Side-chain changes in a nanobody modelled against a DUF6922 protein

The target was a DUF6922 domain-containing protein from a Rikenellaceae bacterium: MQNKNDINLFSDYLFWDVRKGSIDLDTNESYVIQRVLEFGQINDWNQLVSRYGLERIVRVAQKLRTLDPKALSFISCISSTPKITFRCFTSKPSVQTL

The starting binder was a 121-residue nanobody: QVQLQESGGGLEQPGGSLRLSCATSGVNDNILLLGWYRQAPGKQRELVATFVNEDIKNYADFVEGRFTISRDNAKNTVYLQMNGLRPEDTAVYYCHAIEVPGRIFDFDQYWGQGTQVTVSS

Predicted starting complex, target first:
């Protein structure tokens, strides 16, 4: 399909630390998902959902050891998935509320 | 200064229907209407039906088949068509929107005042 490795649909600035052409959307999904959640704009979010679907994005995000608290709030909010289910949240000293 | 206006709640019999509407006032081009949550007495607020983006919808498991979310982007309005109502659907239904002025993680959230849906036999 046209969009298998369509990394160019994402904003260039997201991938400042690697060559954009070396990114494989299938094998590097955790990297791409985290970058969009932490630095992406609405168009990058739309591309992320189109490529992976919400369910897969959530499953990957739940396994991330670290995620910016604001990015966690976004994915938790838009997917209605409790923050307690995310590894990055439960690895903190305390859980305030669900 | 964004405000959300819900309407369409009320009293219905089991098996009945209601159509909820939520319109945004004070809008700008950065407002995304996400949809509907509900809160029953003694329970936490829970997702009912939302848009993930402009095209993709997300429904809670308990809804599947009975409720339909839709939107009119020209009017900045989101609708929830509720069919096959059950007593356990009794709750205050809240409209939810986000504003994304730049990066998605810098979003702001907005909630309506809520509209009561009561389903009683």
């Amino acid at each position: 399909m046209q969009n298998k490795n369509d990394i160019n649909l994402f904003s260039d600035y997201l991938f400042w630390d690697v060559r954009k052409g070396s990114i494989d959307l299938d094998t590097n999904e955790s990297y791409v998902i985290q970058r969009v959640l932490e630095f992406g704009q609405i168009n990058d979010w739309n591309q992320l959902v189109s490529r992976y679907g919400l369910e897969r994005i959530v499953r990957v995000a739940q396994k991330l050891r670290t995620l910016d608290p604001k990015a966690l709030s976004f994915i938790s909010c838009i997917s209605s998935t409790p923050k307690i289910t995310f590894r990055c949240f439960t690895s903190k000293p305390s859980v305030q509320t669900l | 200064q964004v405000q959300l206006q819900e309407s369409g709640g009320g009293l219905e019999q089991p098996g009945g229907s209601l159509r909820l509407s939520c319109a945004t006032s004070g809008v700008n081009d950065n407002i995304l209407l996400l949809g509907w949550y509900r809160q029953a007495p003694g329970k936490q607020r829970e997702l009912v039906a939302t848009f993930v983006n402009e095209d993709i919808k997300n429904y809670a498991d308990f809804v599947e088949g009975r409720f339909t979310i839709s939107r009119d982007n020209a009017k900045n309005t989101v609708y929830l068509q509720m069919n096959g109502l059950r007593p356990e659907d009794t709750a205050v239904y809240y409209c939810h929107a986000i504003e994304v002025p730049g990066r998605i993680f810098d979003f702001d959230q907005y909630w309506g005042q809520g509209t009561q849906v009561t389903v009683s036999s």

The site was largely helical. It comprised a hydrophobic surface formed by target L37, I42, W45, V49, L54, F74, C77 and I78, bordered by a short loop at G40 and Q41 and by the charged E38 and K70. The nanobody initially covered it with all three CDR loops and with framework residues Y37 and L47. Numbering runs sequentially along each chain and follows no antibody scheme.

All structures and outcomes here were computed, and none was measured. Each design was made from, and compared with, the best one so far, called the template. Changes always refer to the binder.

1. After L32Q/V52Y, the predicted interface was far less stable. In the template, CDR1 residue L32 had rested against target I42, while CDR2 residue V52 lay among target W45, V49 and L54 and hydrogen-bonded to W45 through its backbone. The new design could not be placed reliably. A polar amide and a bulky phenol could each have disturbed these hydrophobic contacts, and the changes were discarded.

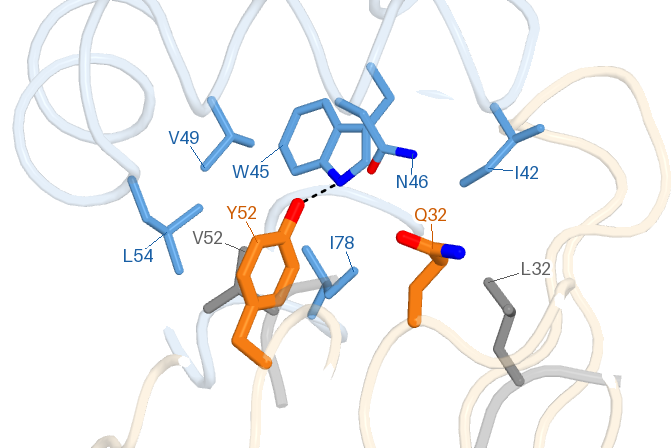
V52Y and L32Q near target I42, W45, V49 and L54, with old side chains in gray, new ones in orange and target residues in blue. In every panel, a dashed line is a polar contact in that particular model; the text follows the consensus of the predictions, so the two can differ.

2. According to the prediction, E54L/I104V made the binder better at holding the target. Binder position 54, in CDR2, had no lasting contact as either residue. In CDR3, the smaller V104 gave up target V36 and I42 but kept L37, Q41, W45, F74 and the backbone hydrogen bond to G40. Binder L32 gained target W45 and F74, and L33 replaced L34 against target I78, although V52 lost its contacts with W45. Valine may have let CDR1 settle closer, but its effect was not separated from that of E54L. This design became the template.

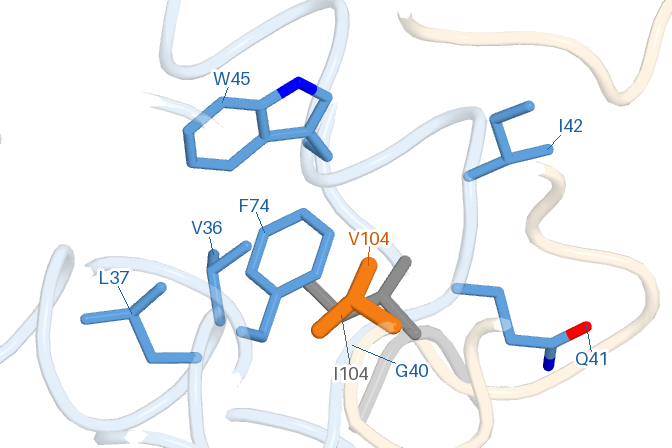
I104V among target L37, G40, Q41, W45 and F74.

3. L33M/R103H/F107P was predicted to bind the target far worse, and no dependable pose emerged. Binder L33 had touched target I78, R103 had grazed G40 and Q41, and the CDR3 ring of F107 had covered S73, F74 and C77. Proline offers no comparable flat surface and constrains the backbone, which made it a likely, though unproven, cause. The template was kept.

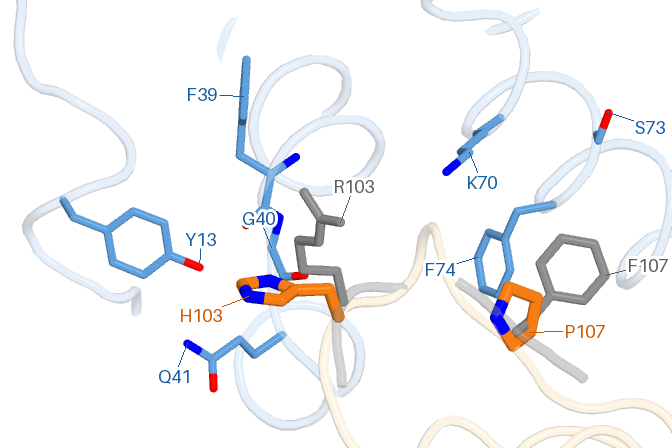
R103H and F107P near target F39, G40, Q41, S73 and F74.

4. For V52I/R103T/F105L, the computed verdict was roughly neutral for binding. I52 met target L54 and I78 just as valine had, and T103 remained at the fringe of the target loop. In CDR3, L105 kept phenylalanine's contacts with target E38 and K70 and added D68. Binder N53 lost target V49, and V104 lost Q41 and W45. Neither the charge at 103 nor the ring at 105 appeared essential in this setting, and the changes were not retained.

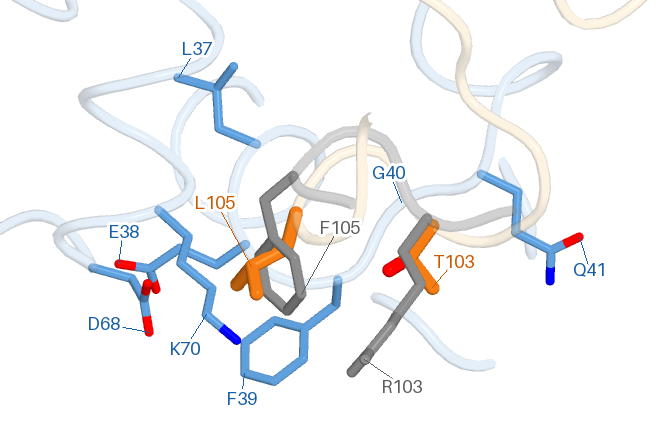
F105L and R103T beside target E38, F39, G40, D68 and K70.

5. L32I/N53W/F107R pushed predicted binding sharply downward. Binder L32 had contacted target I42, W45, F74 and I78, and CDR2 residue N53 had hydrogen-bonded to W45 and N46. The design had no credible placement on the target. Tryptophan may have been too large for asparagine's niche, and arginine put a charge where F107 had covered a mostly nonpolar patch. Blame could not be apportioned, and the template stood.

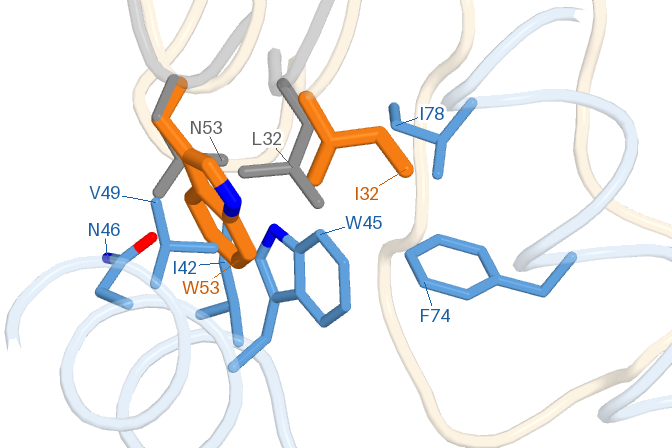
L32I and N53W, with the variant laid onto the earlier design's pose, near target I42, W45, N46 and F74.

6. Modelling suggested that, upon D29F/G102R/F105A, the binder gained affinity for the target. F29 in CDR1 made no persistent contact, and R102 in CDR3 only brushed target G40, Q41 and I42. A105 kept target K70 but no longer reached E38. Binder V52 recovered its backbone hydrogen bond to target W45 and its contact with V49, while L33 gained I42 and L32 withdrew from I42, W45 and F74. Removing a large hydrophobic ring from a charged rim may have helped the loops reseat, though no change was tested alone. All three entered the template.

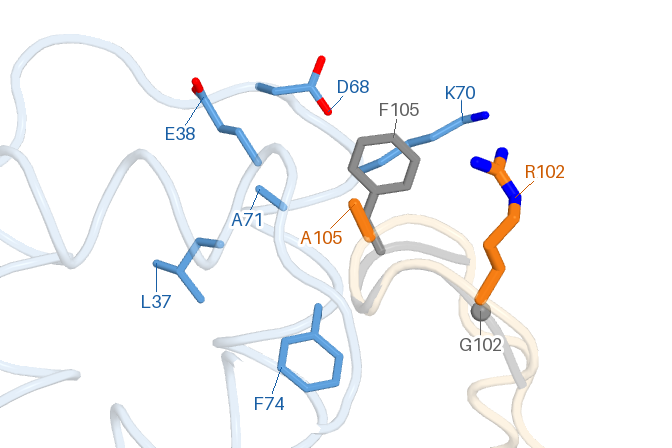
F105A and G102R, with target L37, E38, D68 and K70.

7. The modelled interface after V52L/K57I was more stable. L52 preserved the backbone hydrogen bond to target W45 and the contacts with V49 and L54, and it also reached I78. The hydrogen bond from binder Y37 to the backbone of target C77, seen in the starting design, returned. CDR2 position 57 stayed clear of the target. Leucine's longer reach across the hydrophobic surface was the simplest explanation, although an indirect effect of K57I remained possible. Both changes were carried forward.

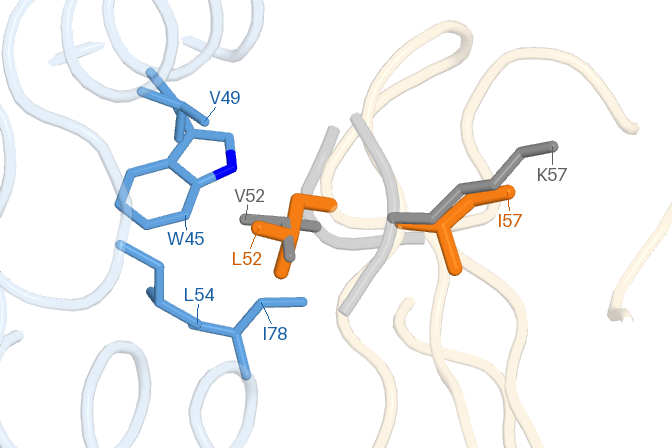
V52L and K57I, with target W45, V49, L54 and I78.

8. According to the prediction, V104T/D106Q left the binder far worse at holding the target. V104 had sat among target L37, I42, W45 and F74 with its backbone bonded to G40, and D106 had formed a salt bridge with K70. The pose shifted: T104 instead made a backbone hydrogen bond to K70, which Q106 scarcely reached. Binder Y37, L47 and N58 also lost contacts, despite gains at L33 and N53. Putting a hydroxyl into a hydrophobic pocket while removing a charge pair probably dislodged CDR3. The design was dropped.

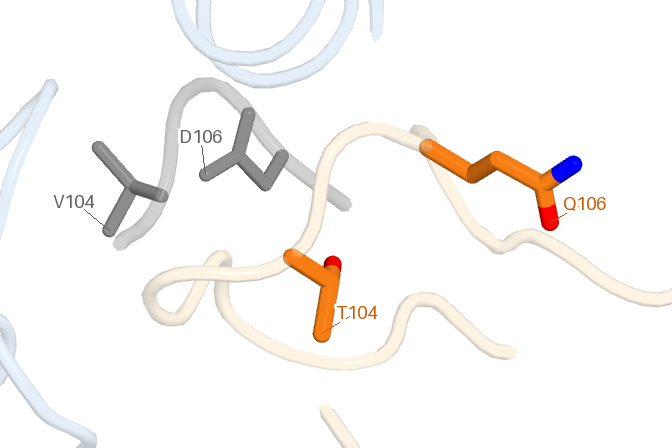
V104T and D106Q, with the old binder laid onto the new pose and no target residue close enough to be drawn.

9. N28R/P101G was predicted to bind the target about as well as the template. Neither position 28 in CDR1 nor position 101 in CDR3 engaged the target before or after, consistent with their tolerance of very different residues. Binder V104 lost target L37 without evident cost. The template was unchanged.

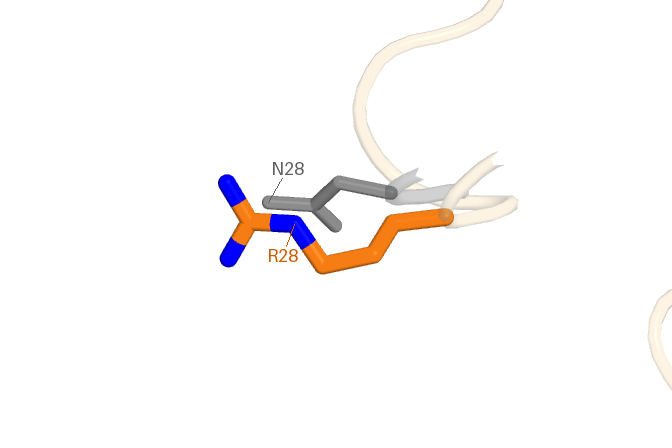
N28R, with no target residue close enough to be drawn.

10. The computed verdict on F51P/L52F/R102P was strongly destabilizing for binding. F52 kept the backbone hydrogen bond to target W45 and the contact with L54, but lost V49 and I78. P51, like the phenylalanine before it, only skimmed target I78, while P102 gained a backbone hydrogen bond with I42. Binder L33 lost target I42 and I78, and Y37 switched from C77 to S80. The ring at 52 may have fitted poorly, and two prolines may have distorted the loops. None of the changes was kept.

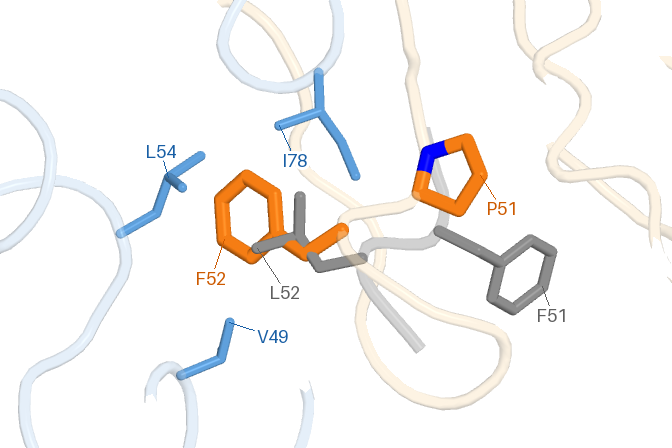
L52F and F51P near target V49, L54 and I78.

11. N30Y/D55G/P101G left predicted binding essentially where it was. These positions, one in each CDR, had no stable contact with the target in either form. As in design 9, binder V104 lost target L37, possibly through the shared P101G. The template was retained.

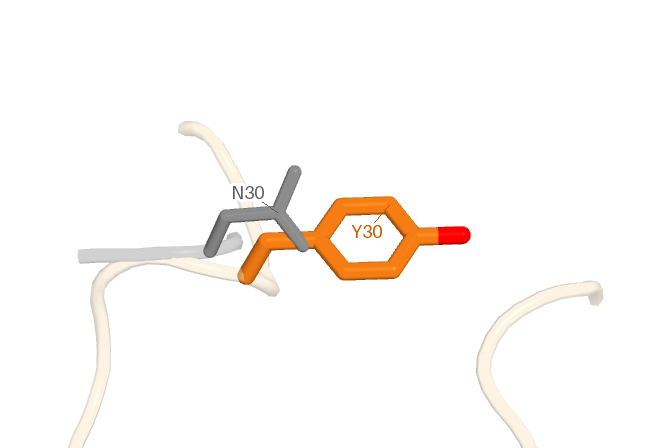
N30Y, with no target residue near enough to be shown.

12. Modelling suggested that, upon L33M/R103K/F107L, the binder lost much of its affinity. M33 lost target I42 and only grazed I78. K103 still lay against target F39 but lacked arginine's hydrogen bond to the E38 backbone. L107 reached target F74 alone, leaving S73 and C77. In CDR3, I98 also lost target C77 and I78, and V100 lost I42. Hydrophobicity alone thus seemed insufficient, with shape likely to matter at 33, 107 or both. The design was set aside.

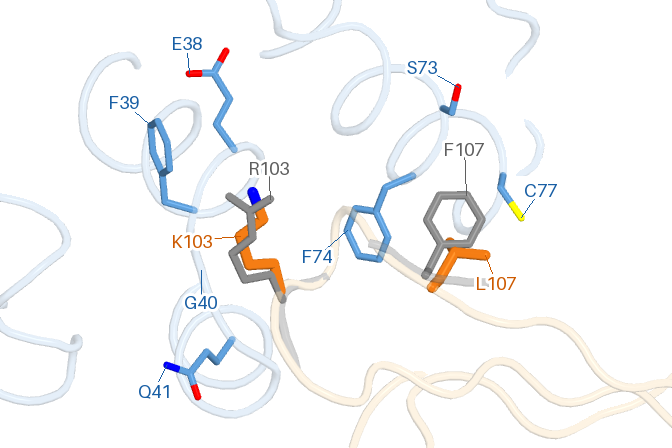
R103K and F107L near target E38, F39, S73, F74 and C77.

13. After A105W/F107W, the predicted interface was less stable. Both tryptophans kept their predecessors' contacts and added hydrogen bonds, W105 to target D68 and W107 to the backbone of K70. Binder I98 gained target F74, but L33 lost I78, R103 lost F39 and V104 lost W45. The added bulk may have displaced neighbouring residues at a cost that the new bonds did not repay. The template stood.

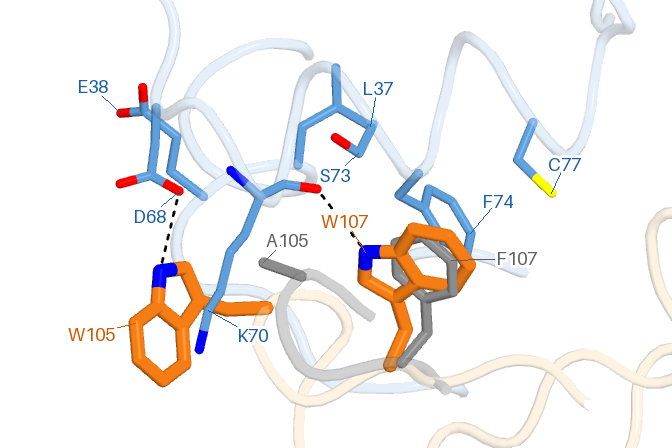
F107W and A105W near target D68, K70, S73, F74 and C77.

14. According to the prediction, N58K/I98V made the binder no better or worse at holding the target. K58 in CDR2 touched target L54 as asparagine had, and the shorter V98 kept I78 but lost C77. The bond from binder Y37 to target C77 and the contact of L52 with I78 also disappeared. These were the gains of design 7, so the contacts did not fully explain the outcome. The changes were not adopted.

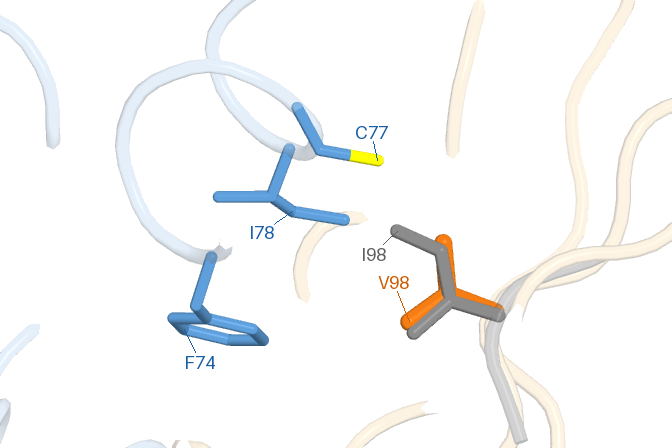
I98V beside target F74, C77 and I78.

15. T50I/N53Y/V104I was predicted to bind the target worse. In CDR2, I50 made fuller contact with target I78, and Y53 added V49 to its contact with N46. I104 kept the G40 bond, W45 and F74, but exchanged L37 and I42 for V36 and Q41. Binder L33 and I98 gained target F74 while losing I42 and C77 respectively, and A105 lost K70. The result agreed with design 2 in favoring valine at 104, though crowding at 50 or 53 could also have been responsible. The template was kept.

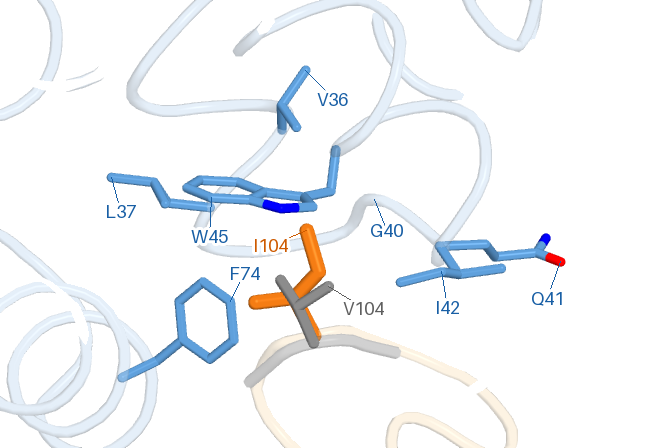
V104I among target V36, L37, G40, Q41, I42, W45 and F74.

16. For N53Q/R103H/D106E, the computed verdict was destabilizing for binding. Q53 gained hydrogen bonds to target S50 and the backbone of N46. H103 lay against target F39 and Q41 but lost the bond to E38. E106 kept its negative charge yet no longer paired with target K70, suggesting that the salt bridge depended on side-chain length. The losses in CDR3 plausibly outweighed the gains in CDR2, and the design was rejected.

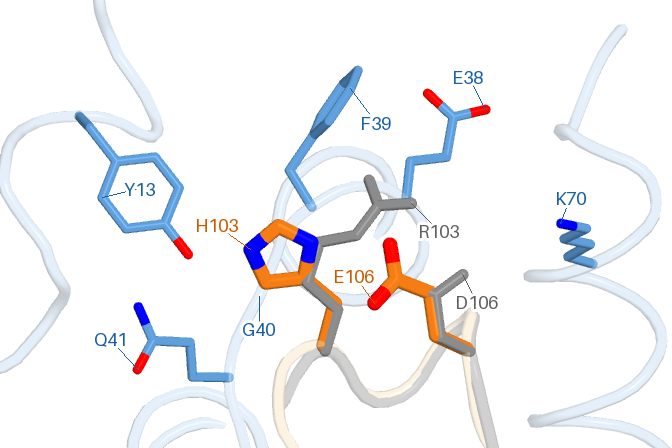
R103H and D106E near target E38, F39, Q41 and K70.

The best design overall was design 7, which carried D29F/V52L/E54L/K57I/G102R/I104V/F105A. It had a confidently modelled interface and was predicted to bind far better than the starting nanobody.

Its sequence was: QVQLQESGGGLEQPGGSLRLSCATSGVNFNILLLGWYRQAPGKQRELVATFLNLDIINYADFVEGRFTISRDNAKNTVYLQMNGLRPEDTAVYYCHAIEVPRRVADFDQYWGQGTQVTVSS

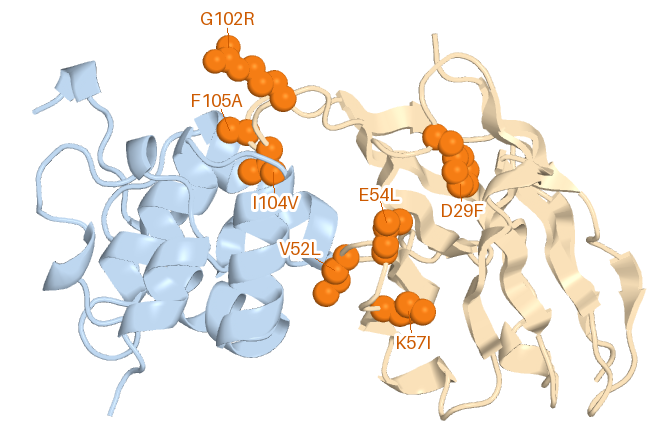
The whole final complex, with the target in pale blue, the binder in pale orange and the side chains that differ from the start as orange spheres.

Because every design combined changes, the preferences at single positions remain inferences. The predictions favored a close-fitting hydrophobic core: a small branched residue at binder 104, bonded through its backbone to target G40; leucine at 52 against target V49, L54 and I78; leucine at 33 across target I42 and I78; and phenylalanine at 107 over target S73, F74 and C77. At the rim, they favored aspartate at 106 to pair with target K70, a small residue at 105 and, less firmly, arginine at 103 beside target E38 and F39. Binder positions 28, 30, 55 and 101 tolerated change without benefit. The predictions argued against aromatic rings at 52, a polar residue at 104, replacement of L33, D106 or F107, new prolines at or beside the interface, and larger side chains that gained hydrogen bonds while core contacts were lost.